# Heavy chain, light chain and a sugar transporter domain: one interface, mutation by mutation

The surface covered by this binder is a mostly nonpolar patch with a polar rim. Strands supply valine, leucine and histidine side chains, a nearby loop offers a phenylalanine beside a proline, and acidic residues sit along one edge. It belongs to the PTS sugar transporter subunit IIA from Bacillota, part of a bacterial system that couples sugar uptake to phosphate transfer. The binder was an antibody Fv, a heavy-chain and a light-chain variable domain.

Everything here, structures and outcomes alike, was computed by a prediction model; no experiment has tested it.

Target sequence: VVAPFDGTIVTLFPTTHALGLISDNGTELLIHIGIDTVQLEGEGFEAFVKQGDRVKKGQTLVTFDLEGIKKAGFSTQIPIVVTNTADYLDIL

Starting binder sequence: VH: EVQLVESGGGLVQPGGSLRLSCAASGFTFPLYEIHWVRQAPGKGLEWVAYIWPIFGDTYYADSVKGRFTISADTSKNTAYLQMNSLRAEDTAVYYCARVNVVLLPIIDGFDYWGQGTLVTVSS VL: DIQMTQSPSSLSASVGDRVTITCRASQSISDYLAWYQQKPGKAPKLLIYSASNLQSGVPSRFSGSRSGTDFTLTISSLQPEDFATYYCQQNYRPPYTFGQGTKVEIK

Structure prediction before any mutation:
């Protein structure tokens, strides 16, 4: 998972399966790696950033073990939600 | 104004079932984690389960895993706790609470709680 | 699972006293620690989040600190309305466990 824009890491879950960013122009994103992957308790995930870090577009944020997620029986979809308008909650 | 209102508590026999509701208002419900916390009479707080409605993430305490199921209906801004195979040790006041883990400003504690609903499991 | 060991289980103090409650995590939880106040018959109230951040509307006599896995809630000058039970909670990883509670009684 790479940064979609220049901005700041506003939250990084200790289990590393989800993170939130804010762009330099104020767009707030929430990225969730897989479905129900909190159950993995961080296994197979590696963070390259910390909460509060400045990031540039294309910068690596998190890596994950795709085959490990599949083997554990979880979806590998990566929902991305724009959180700072109500209309964006349902579009992504 | 942020509100959480629990309902559905009552008296039930051991082995019975009960469904609790947590009706939410005043915030963007799908984006917040909703947690259930219980307190047995005269005892401390015990974390039970949570759901993150937008993604469907759930997690259960070992004491309830396999017996309790948490769910949410985002069209009604309501979380549910389905409690099956109830035991005397499940007797408690059940609170729902929210956590803001992603919206600025982030407050990573339970900043709003309901008033609680009493569940009594007794023969 | 992360165990939270809270001490003391109860204490008595006079109005104006400095009160200190401690909570120890069984493993590192970074700053993912919250403190709650609960009065009889009421829901808990958030006092401190992220180990040291004061929640809006909470009096400044309350403060939180961390040293490694040891966390401290301090009431700098105890008031009559501070008679309550206090809980710590880790919110680092599920299950999000609470300490056993500390009952504070006013002499």
């Amino acid at each position: 998972v790479v940064a979609p824009f220049d901005g700041t890491i506003v939250t990084l879950f200790p289990t590393t399966h989800a993170l939130g960013l804010i762009s330099d122009n104020g767009t707030e994103l929430l990225i969730h790696i897989g479905i129900d992957t909190v159950q993995l308790e961080g296994e197979g995930f590696e963070a390259f950033v910390k909460q509060g870090d400045r990031v540039k577009k294309g910068q690596t944020l998190v890596t994950f073990d795709l085959e490990g997620i599949k083997k554990a029986g979880f979806s590998t979809q990566i929902p991305i939600v724009v959180t700072n308008t109500a209309d964006y909650l349902d579009i992504l | 104004e942020v509100q959480l209102v629990e309902s559905g508590g009552g008296l039930v026999q051991p082995g019975g079932s009960l469904r609790l509701s947590c009706a939410a208002s005043g915030f963007t419900f799908p984006l917040y984690e909703i947690h259930w916390v219980r307190q047995a009479p005269g005892k401390g707080l015990e974390w039970v389960a949570y759901i993150w409605p937008i993604f469907g993430d759930t997690y259960y305490a070992d004491s309830v895993k396999g017996r309790f199921t948490i769910s949410a209906d985002t069209s009604k801004n309501t979380a549910y706790l389905q409690m099956n195979s109830l035991r005397a040790e499940d007797t408690a006041v059940y609170y729902c609470a929210r956590v803001n883990v992603v919206l600025l400003p982030i407050i990573d504690g339970f900043d709003y709680w309901g008033q609680g609903t009493l569940v009594t499991v007794s023969s | 699972d992360i165990q939270m060991t809270q001490s003391p289980s109860s204490l008595s103090a006079s109005v104006g006293d400095r009160v200190t409650i401690t909570c120890r995590a069984s493993q590192s939880i970074s700053d993912y620690l919250a403190w709650y106040q609960q009065k009889p018959g009421k829901a808990p109230k958030l006092l401190i989040y992220s180990a040291s951040n004061l929640q809006s509307g909470v009096p400044s006599r309350f403060s939180g600190s961390r040293s490694g896995t040891d966390f401290t809630l301090t009431i700098s000058s105890l008031q009559p309305e501070d008679f309550a039970t206090y809980y710590c909670q880790q919110n680092y990883r599920p299950p999000y466990t609470f300490g056993q509670g500390t009952k504070v009684e006013i002499k």

Residues were numbered sequentially along each chain shown, not by an antibody scheme.

In the starting model, heavy-chain Trp52 and Phe55, both in CDR-H2, covered the target's Leu30 and His32. Heavy-chain Asp57 hydrogen-bonded to the target's His17 and His32, although it also sat near the like-charged Asp36. CDR-H3 lay along the target's Val10, Thr11 and Phe13, while the light chain met Pro14 and the rim. Each trial started from the best sequence so far, which I'll call the parent sequence.

## Light-chain Ser30Leu with Pro94Ala

The first trial changed two light-chain loops. Ser30, in CDR-L1, had no lasting contact with the target, and Pro94, in CDR-L3, only grazed the target's Val38.

If Ser30Leu and Pro94Ala were engineered into this binder together, the target was predicted to find it a more or less unchanged partner. The parent sequence stayed as it was.

Neither new side chain settled against the target. Some neighboring contacts fell away, including both heavy-chain hydrogen bonds to the backbone of the target's Asp36. The likely reason for the small effect is that these two side chains had little contact to lose.

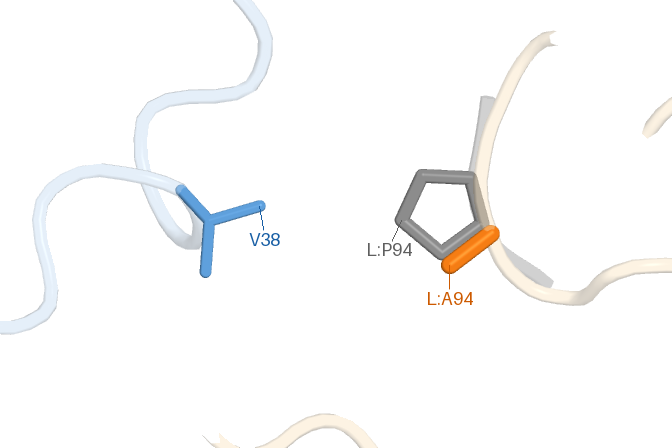
Close-up of light-chain Pro94Ala near the target's Val38, with the old side chain in gray, the new one in orange and the target residue in blue. Dashes in these pictures mark polar contacts in a single prediction; only those that persist from model to model count as bonds in the text.

## Heavy-chain Leu31Thr

Next came CDR-H1, where heavy-chain Leu31 rested against the target's Thr83 and Leu89.

The complex between the target and the Leu31Thr variant was predicted to bind about as tightly as the parent sequence, which was kept.

Thr31 made no lasting contact of its own. Threonine is smaller and more polar than leucine, so the loss of contact makes sense; the steady prediction suggests that Leu31's packing contributed little.

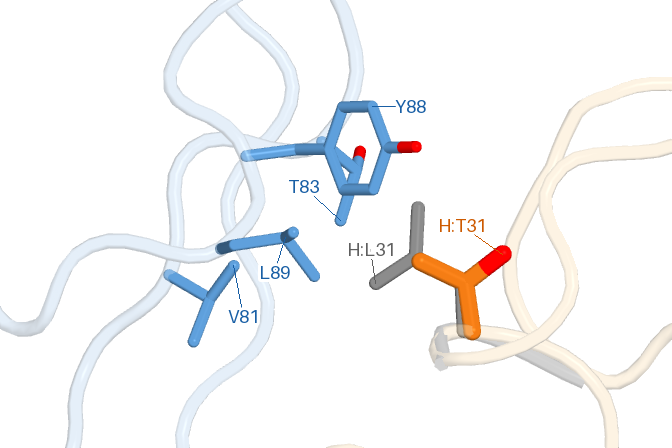
Close-up of heavy-chain Leu31Thr, with the target's Val81, Thr83, Tyr88 and Leu89.

## Heavy-chain Tyr50Trp with Val102Asp

This trial joined CDR-H2 to CDR-H3. Heavy-chain Tyr50 made only slight contact with the target's Val38, whereas heavy-chain Val102 packed against the target's Phe13 and Leu30.

If the binder underwent Tyr50Trp and Val102Asp, its complex with the target was expected to form about as readily. Neither mutation was carried forward.

Trp50 packed on Val38, but Asp102 lost both of its nonpolar partners. A gain at one position may have offset a loss at the other, since a charged side chain suits Phe13 and Leu30 poorly. The pair was never separated, so that remains a guess.

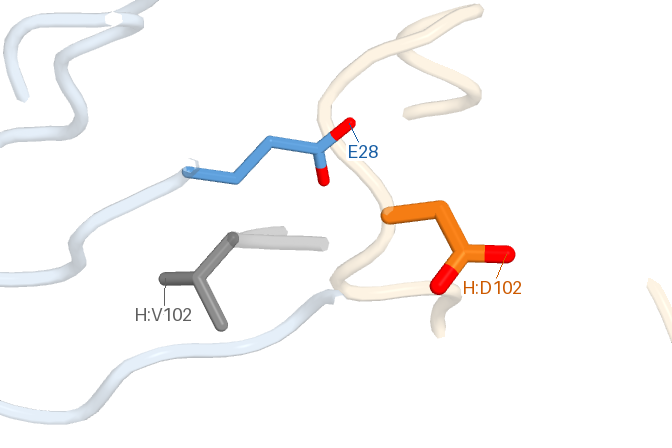
Close-up of heavy-chain Val102Asp, with the old binder laid onto the new pose and the target's Glu28 drawn.

## Heavy-chain Asp108Trp

Still in CDR-H3, heavy-chain Asp108 had no lasting contact with the target in the parent sequence.

Benchmarked against that parent, the Asp108Trp variant was predicted to rank higher for binding. It became the new parent sequence.

Trp108 packed on the target's Phe13 and Pro14 and formed a hydrogen bond to Gln51. Light-chain Pro94 also closed on the target's Val38. The likely reason is the replacement of a charged side chain by a largely nonpolar one beside a nonpolar stretch of the target.

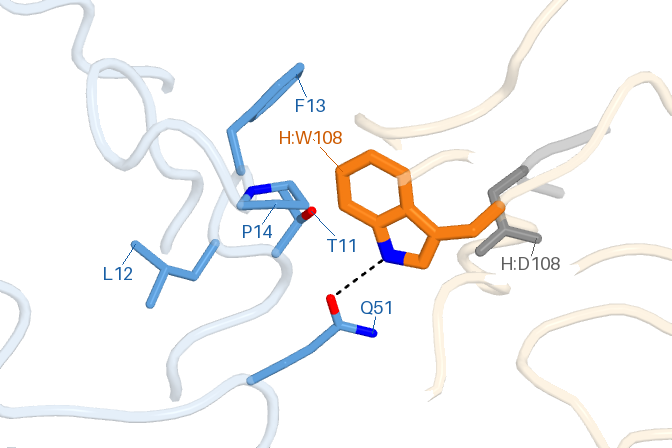
Close-up of heavy-chain Asp108Trp, with the target's Thr11, Leu12, Phe13, Pro14 and Gln51.

## Heavy-chain Trp52Pro

Now to the middle of CDR-H2. Heavy-chain Trp52 packed on four target residues: Phe13, Ala18, Leu30 and His32.

Trp52Pro, compared with the parent sequence, was predicted to reduce affinity for the target severely. Trp52 stayed.

The model could not place this variant dependably, so there are no new contacts to interpret. Proline is much smaller than tryptophan and has no aromatic ring, and losing that broad surface is the probable cause.

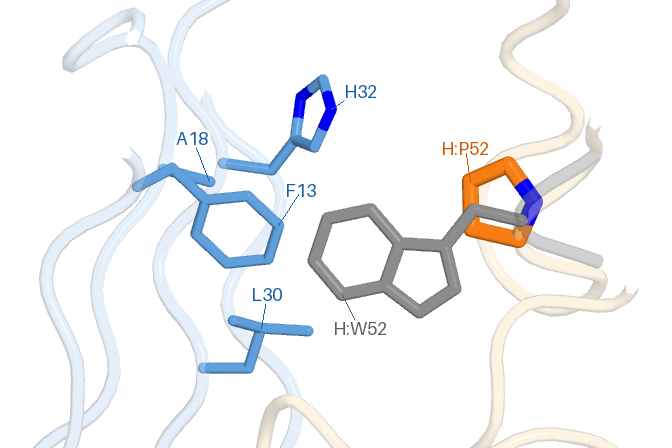
Close-up of heavy-chain Trp52Pro, with the target's Phe13, Ala18, Leu30 and His32.

## Heavy-chain Phe55Ile

Further along the same loop, heavy-chain Phe55 packed on the target's Leu30, His32, Pro79 and Val81.

If Phe55Ile was engineered into this binder, the target was predicted to find it a tighter partner. Ile55 joined Trp108 in the parent sequence.

Ile55 still packed on Leu30, His32 and Pro79, while neighboring heavy-chain Ile54 took up the contact with Val81. There were losses too: Trp52 no longer packed on Ala18, and Asp57 gave up its hydrogen bond to His17. A smaller side chain that stays nonpolar may simply suit this patch better.

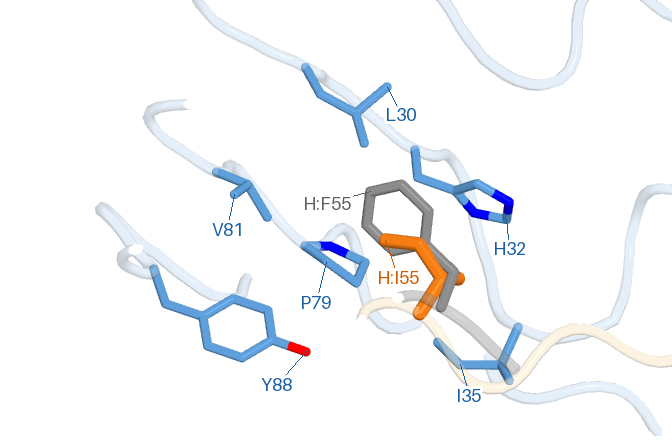
Close-up of heavy-chain Phe55Ile, with the target's Leu30, His32, Ile35, Pro79, Val81 and Tyr88.

## Heavy-chain Leu103Ser

Back in CDR-H3, heavy-chain Leu103 packed on the target's Thr83.

The complex between the target and the Leu103Ser variant was predicted to bind about as tightly as the parent sequence, and Leu103 was retained for the moment.

Ser103 made only light contact with the target's Glu28 and Thr83. Serine is small and polar, so it gave up nonpolar surface, but next to a polar threonine that surface may have been worth little.

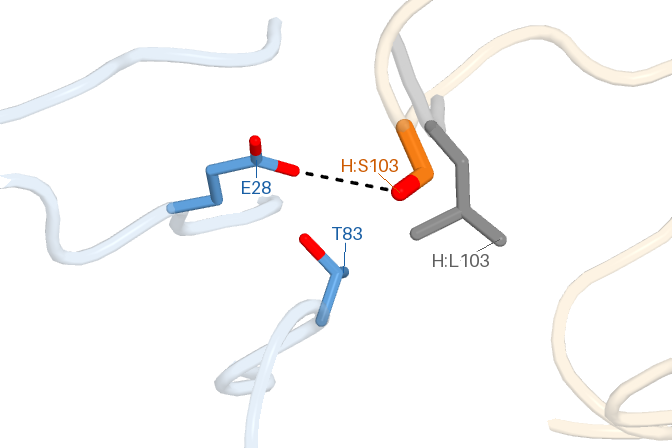
Close-up of heavy-chain Leu103Ser, with the target's Glu28 and Thr83.

## Heavy-chain Tyr59Phe

Heavy-chain Tyr59, at the far end of CDR-H2, packed on the target's Gln39 and hydrogen-bonded to Glu41.

If the binder underwent Tyr59Phe, its complex with the target was expected to form about as readily. The parent sequence did not change.

Phe59 kept the packing on Gln39 and lost the hydrogen bond. Phenylalanine is tyrosine without the hydroxyl, so that bond to Glu41 appears to add little in the model.

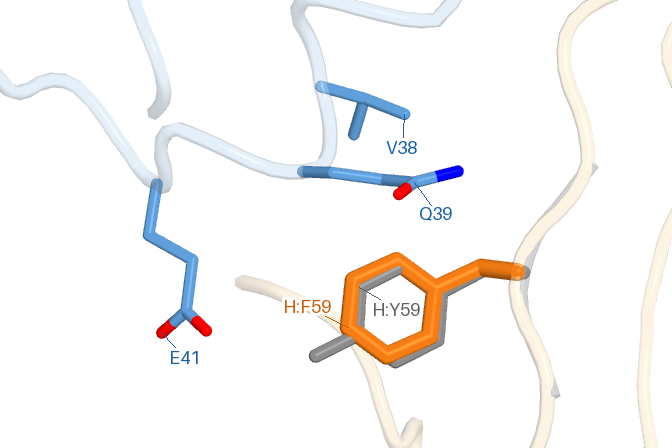
Close-up of heavy-chain Tyr59Phe, with the target's Val38, Gln39 and Glu41.

## Heavy-chain Tyr50Arg

Position 50 returned, this time alone. Heavy-chain Tyr50 still had only slight contact with the target's Val38.

Benchmarked against the parent sequence, the Tyr50Arg variant was predicted to rank lower for binding, and it was set aside.

On paper, Arg50 made more contact, packing on Val38, and heavy-chain Tyr59 gained packing on Val38 and Glu41. Light-chain Pro94 lost its own hold on Val38. The contact changes don't clearly explain the drop; a positive charge against a nonpolar valine may be part of it.

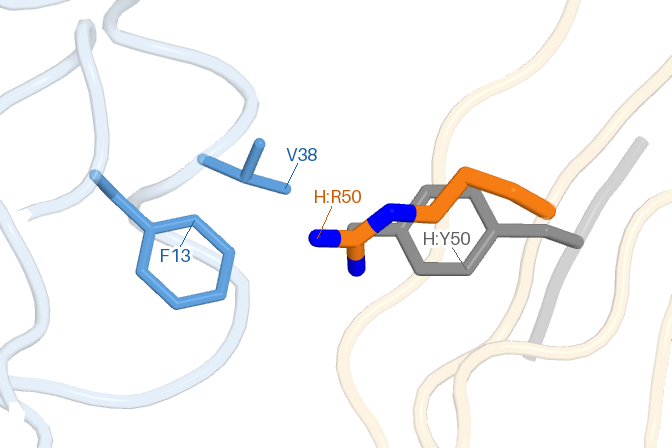
Close-up of heavy-chain Tyr50Arg, with the target's Phe13 and Val38.

## Heavy-chain Trp108Pro

Heavy-chain Trp108 came up for replacement as well. In the current parent sequence it packed on the target's Phe13 alone.

Trp108Pro, compared with that parent, was predicted to roughly preserve affinity for the target. Trp108 was kept.

Pro108 had no lasting contact with the target. Proline, like tryptophan, carries no charge, so the earlier gain over aspartate may owe more to removing the acid than to the tryptophan ring.

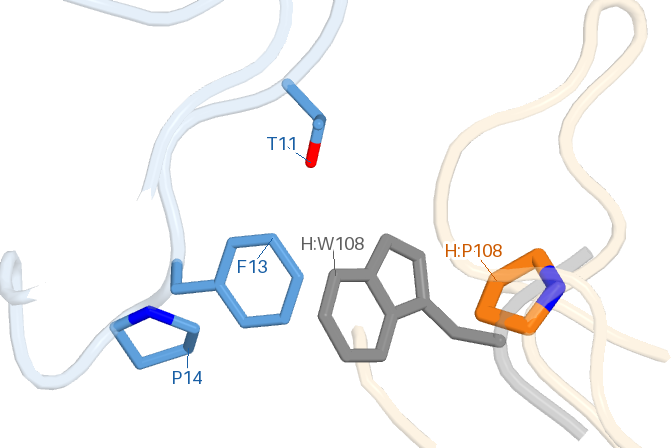
Close-up of heavy-chain Trp108Pro, with the target's Thr11, Phe13 and Pro14.

## Light-chain Tyr92Phe

On the light chain, Tyr92 in CDR-L3 packed on the target's Pro14.

If Tyr92Phe was engineered into this binder, the target was predicted to find it an essentially unchanged partner. Tyr92 remained in the parent sequence.

Phe92 packed on the same proline. The aromatic ring was preserved and only the hydroxyl went, which probably accounts for the quiet result.

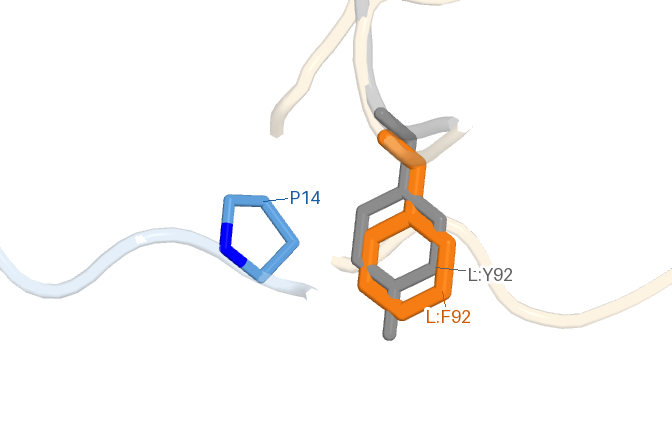
Close-up of light-chain Tyr92Phe, with the target's Pro14.

## Heavy-chain Asp57Thr with Tyr59His

Two CDR-H2 residues changed here. Heavy-chain Asp57 hydrogen-bonded to the target's His32 and to the backbone of Asp36, and packed on Val38. Heavy-chain Tyr59 packed on Gln39 and hydrogen-bonded to Glu41.

The complex between the target and the Asp57Thr, Tyr59His variant was predicted to bind less tightly than the parent sequence, so neither mutation went forward.

Thr57 kept the bond to the Asp36 backbone but lost the one to His32. His59 kept only the packing on Gln39. Since Tyr59Phe had also lost the Glu41 bond at little cost, suspicion falls on the missing acid at 57, though His59 was never tested alone.

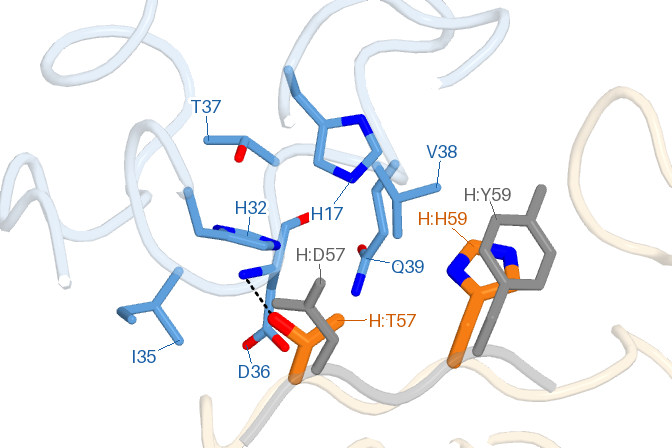
Close-up of heavy-chain Asp57Thr and Tyr59His, with the target's His17, His32, Ile35, Asp36, Thr37, Val38 and Gln39.

## Heavy-chain Ile55Met with Leu103Ser

Leu103Ser reappeared here with a partner. Heavy-chain Ile55 packed on the target's Leu30, His32 and Pro79, and heavy-chain Leu103 on Thr83.

If the binder underwent Ile55Met and Leu103Ser, its complex with the target was expected to form more readily. Both mutations entered the parent sequence.

Met55 packed on Leu30, His32 and Val81, while Ser103 had no lasting contact. Trp52 regained Ala18, and Asp57 regained its hydrogen bond to His17, though both hydrogen bonds to the Asp36 backbone were lost. Leu103Ser alone had made little difference, so Met55, a longer nonpolar side chain, is the likelier source of the gain; it was not tested by itself.

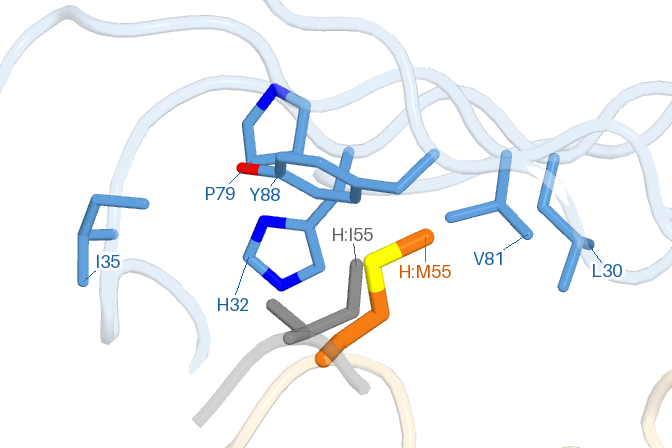
Close-up of heavy-chain Ile55Met, with the target's Leu30, His32, Ile35, Pro79, Val81 and Tyr88.

## Heavy-chain Ile54Tyr with Asp57Ser

Heavy-chain Ile54 packed on the target's Val81. Heavy-chain Asp57 now hydrogen-bonded to both His17 and His32 and packed on His32 and Val38.

Benchmarked against the parent sequence, the Ile54Tyr, Asp57Ser variant was predicted to rank far lower for binding. The parent sequence was unchanged.

No reliable arrangement emerged, so contacts cannot show which mutation did the harm. Tyrosine is bulkier and more polar than isoleucine, and serine lacks aspartate's charge; either could have contributed.

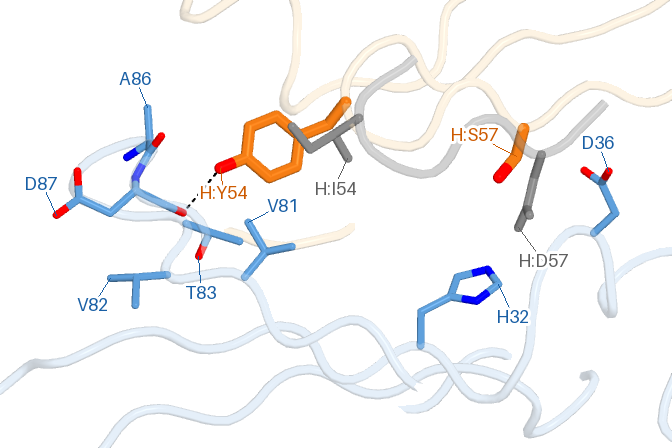
Close-up of heavy-chain Ile54Tyr and Asp57Ser, with the target's His32, Asp36, Val81, Val82, Thr83, Ala86 and Asp87.

## Heavy-chain Asp57Ile with light-chain Arg93His and Pro94Asn

This trial spanned both chains. Heavy-chain Asp57 held the same two histidines. Light-chain Arg93 hydrogen-bonded to the backbones of the target's Pro14 and Glu41 and packed on Thr15 and Glu41, while light-chain Pro94 skimmed Thr15, Val38 and Glu41.

The three mutations together, compared with the parent sequence, were predicted to reduce affinity for the target drastically. None was retained.

Again the model gave no trustworthy placement. Isoleucine's side chain cannot hydrogen-bond to the histidines, which is a plausible cause, but the light-chain mutations may share the blame.

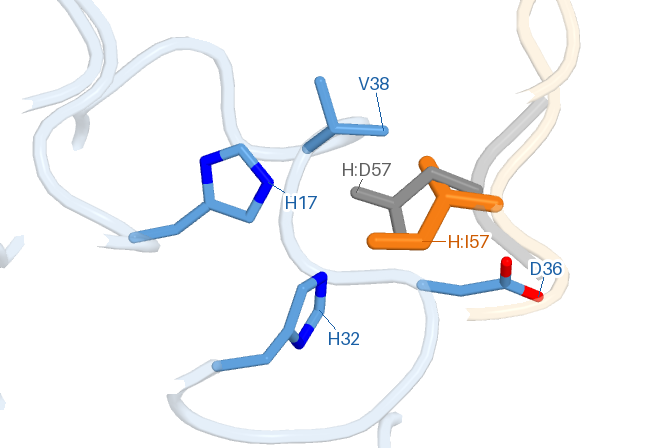
Close-up of heavy-chain Asp57Ile, with the variant laid onto the earlier design's pose and the target's His17, His32, Asp36 and Val38 drawn.

## Heavy-chain Tyr50Glu with Ile54Val and Thr58Met

All three mutations fell in or beside CDR-H2. Heavy-chain Tyr50 lightly touched the target's Val38, Ile54 packed on Val81, and Thr58 hydrogen-bonded through its backbone to Gln39.

If Tyr50Glu, Ile54Val and Thr58Met were engineered into this binder, the target was predicted to find it a tighter partner. All three were carried forward.

Glu50 touched Val38 as lightly as before. Val54 packed on Val81 and also Tyr88, and the backbone of Met58 bonded to both Asp36 and Gln39. Valine's compact nonpolar side chain suits Val81, but nothing separates the three contributions.

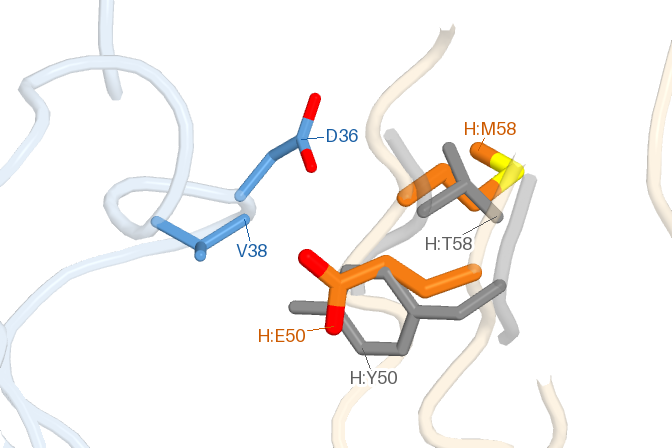
Close-up of heavy-chain Thr58Met and Tyr50Glu, with the target's Asp36 and Val38.

## The sequence that came out on top

That last variant was the overall best, predicted to bind far better than the starting binder. On the heavy chain it carried Tyr50Glu, Ile54Val, Phe55Met, Thr58Met, Leu103Ser and Asp108Trp; the light chain was unchanged.

Final binder sequence: VH: EVQLVESGGGLVQPGGSLRLSCAASGFTFPLYEIHWVRQAPGKGLEWVAEIWPVMGDMYYADSVKGRFTISADTSKNTAYLQMNSLRAEDTAVYYCARVNVVSLPIIWGFDYWGQGTLVTVSS VL: DIQMTQSPSSLSASVGDRVTITCRASQSISDYLAWYQQKPGKAPKLLIYSASNLQSGVPSRFSGSRSGTDFTLTISSLQPEDFATYYCQQNYRPPYTFGQGTKVEIK

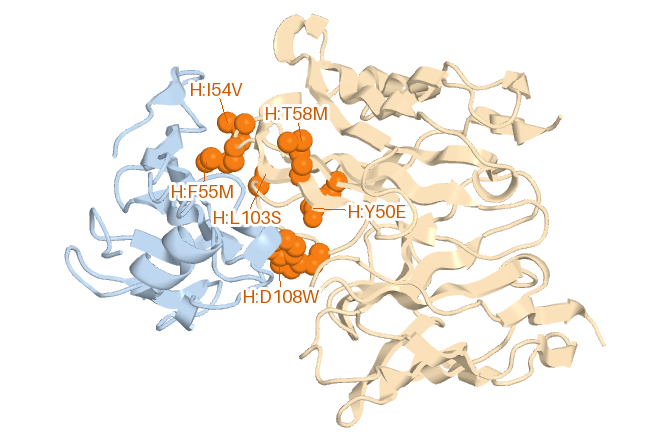
The whole final complex, with the target in pale blue, the binder in pale orange and the side chains that differ from the start as orange spheres.

## What this target wants from a binder

The predictions favor a heavy-chain CDR-H2 that does most of the work. Position 52 wants a broad aromatic side chain over the target's Phe13, Ala18, Leu30 and His32; proline there was severely penalized. Position 55 wants a nonpolar side chain, with isoleucine favored over phenylalanine, and methionine probably better still. Position 54 seems to suit a compact nonpolar residue against Val81, with tyrosine a doubtful choice.

Position 57 is best left as aspartate, facing His17 and His32. Every variant without it was predicted to be worse, though always in company with other mutations. Position 59 needs its aromatic ring more than its hydroxyl. At position 50, arginine is to be avoided; glutamate appeared only within a favorable trio.

In CDR-H3, position 108 favors an uncharged side chain over aspartate, and tryptophan and proline fared about equally. Positions 31 and 103 tolerated small polar replacements, so they leave room for other needs. On the light chain, an aromatic ring at 92 suits Pro14, and keeping Arg93 is the cautious choice, since its only replacement came in a failed trio.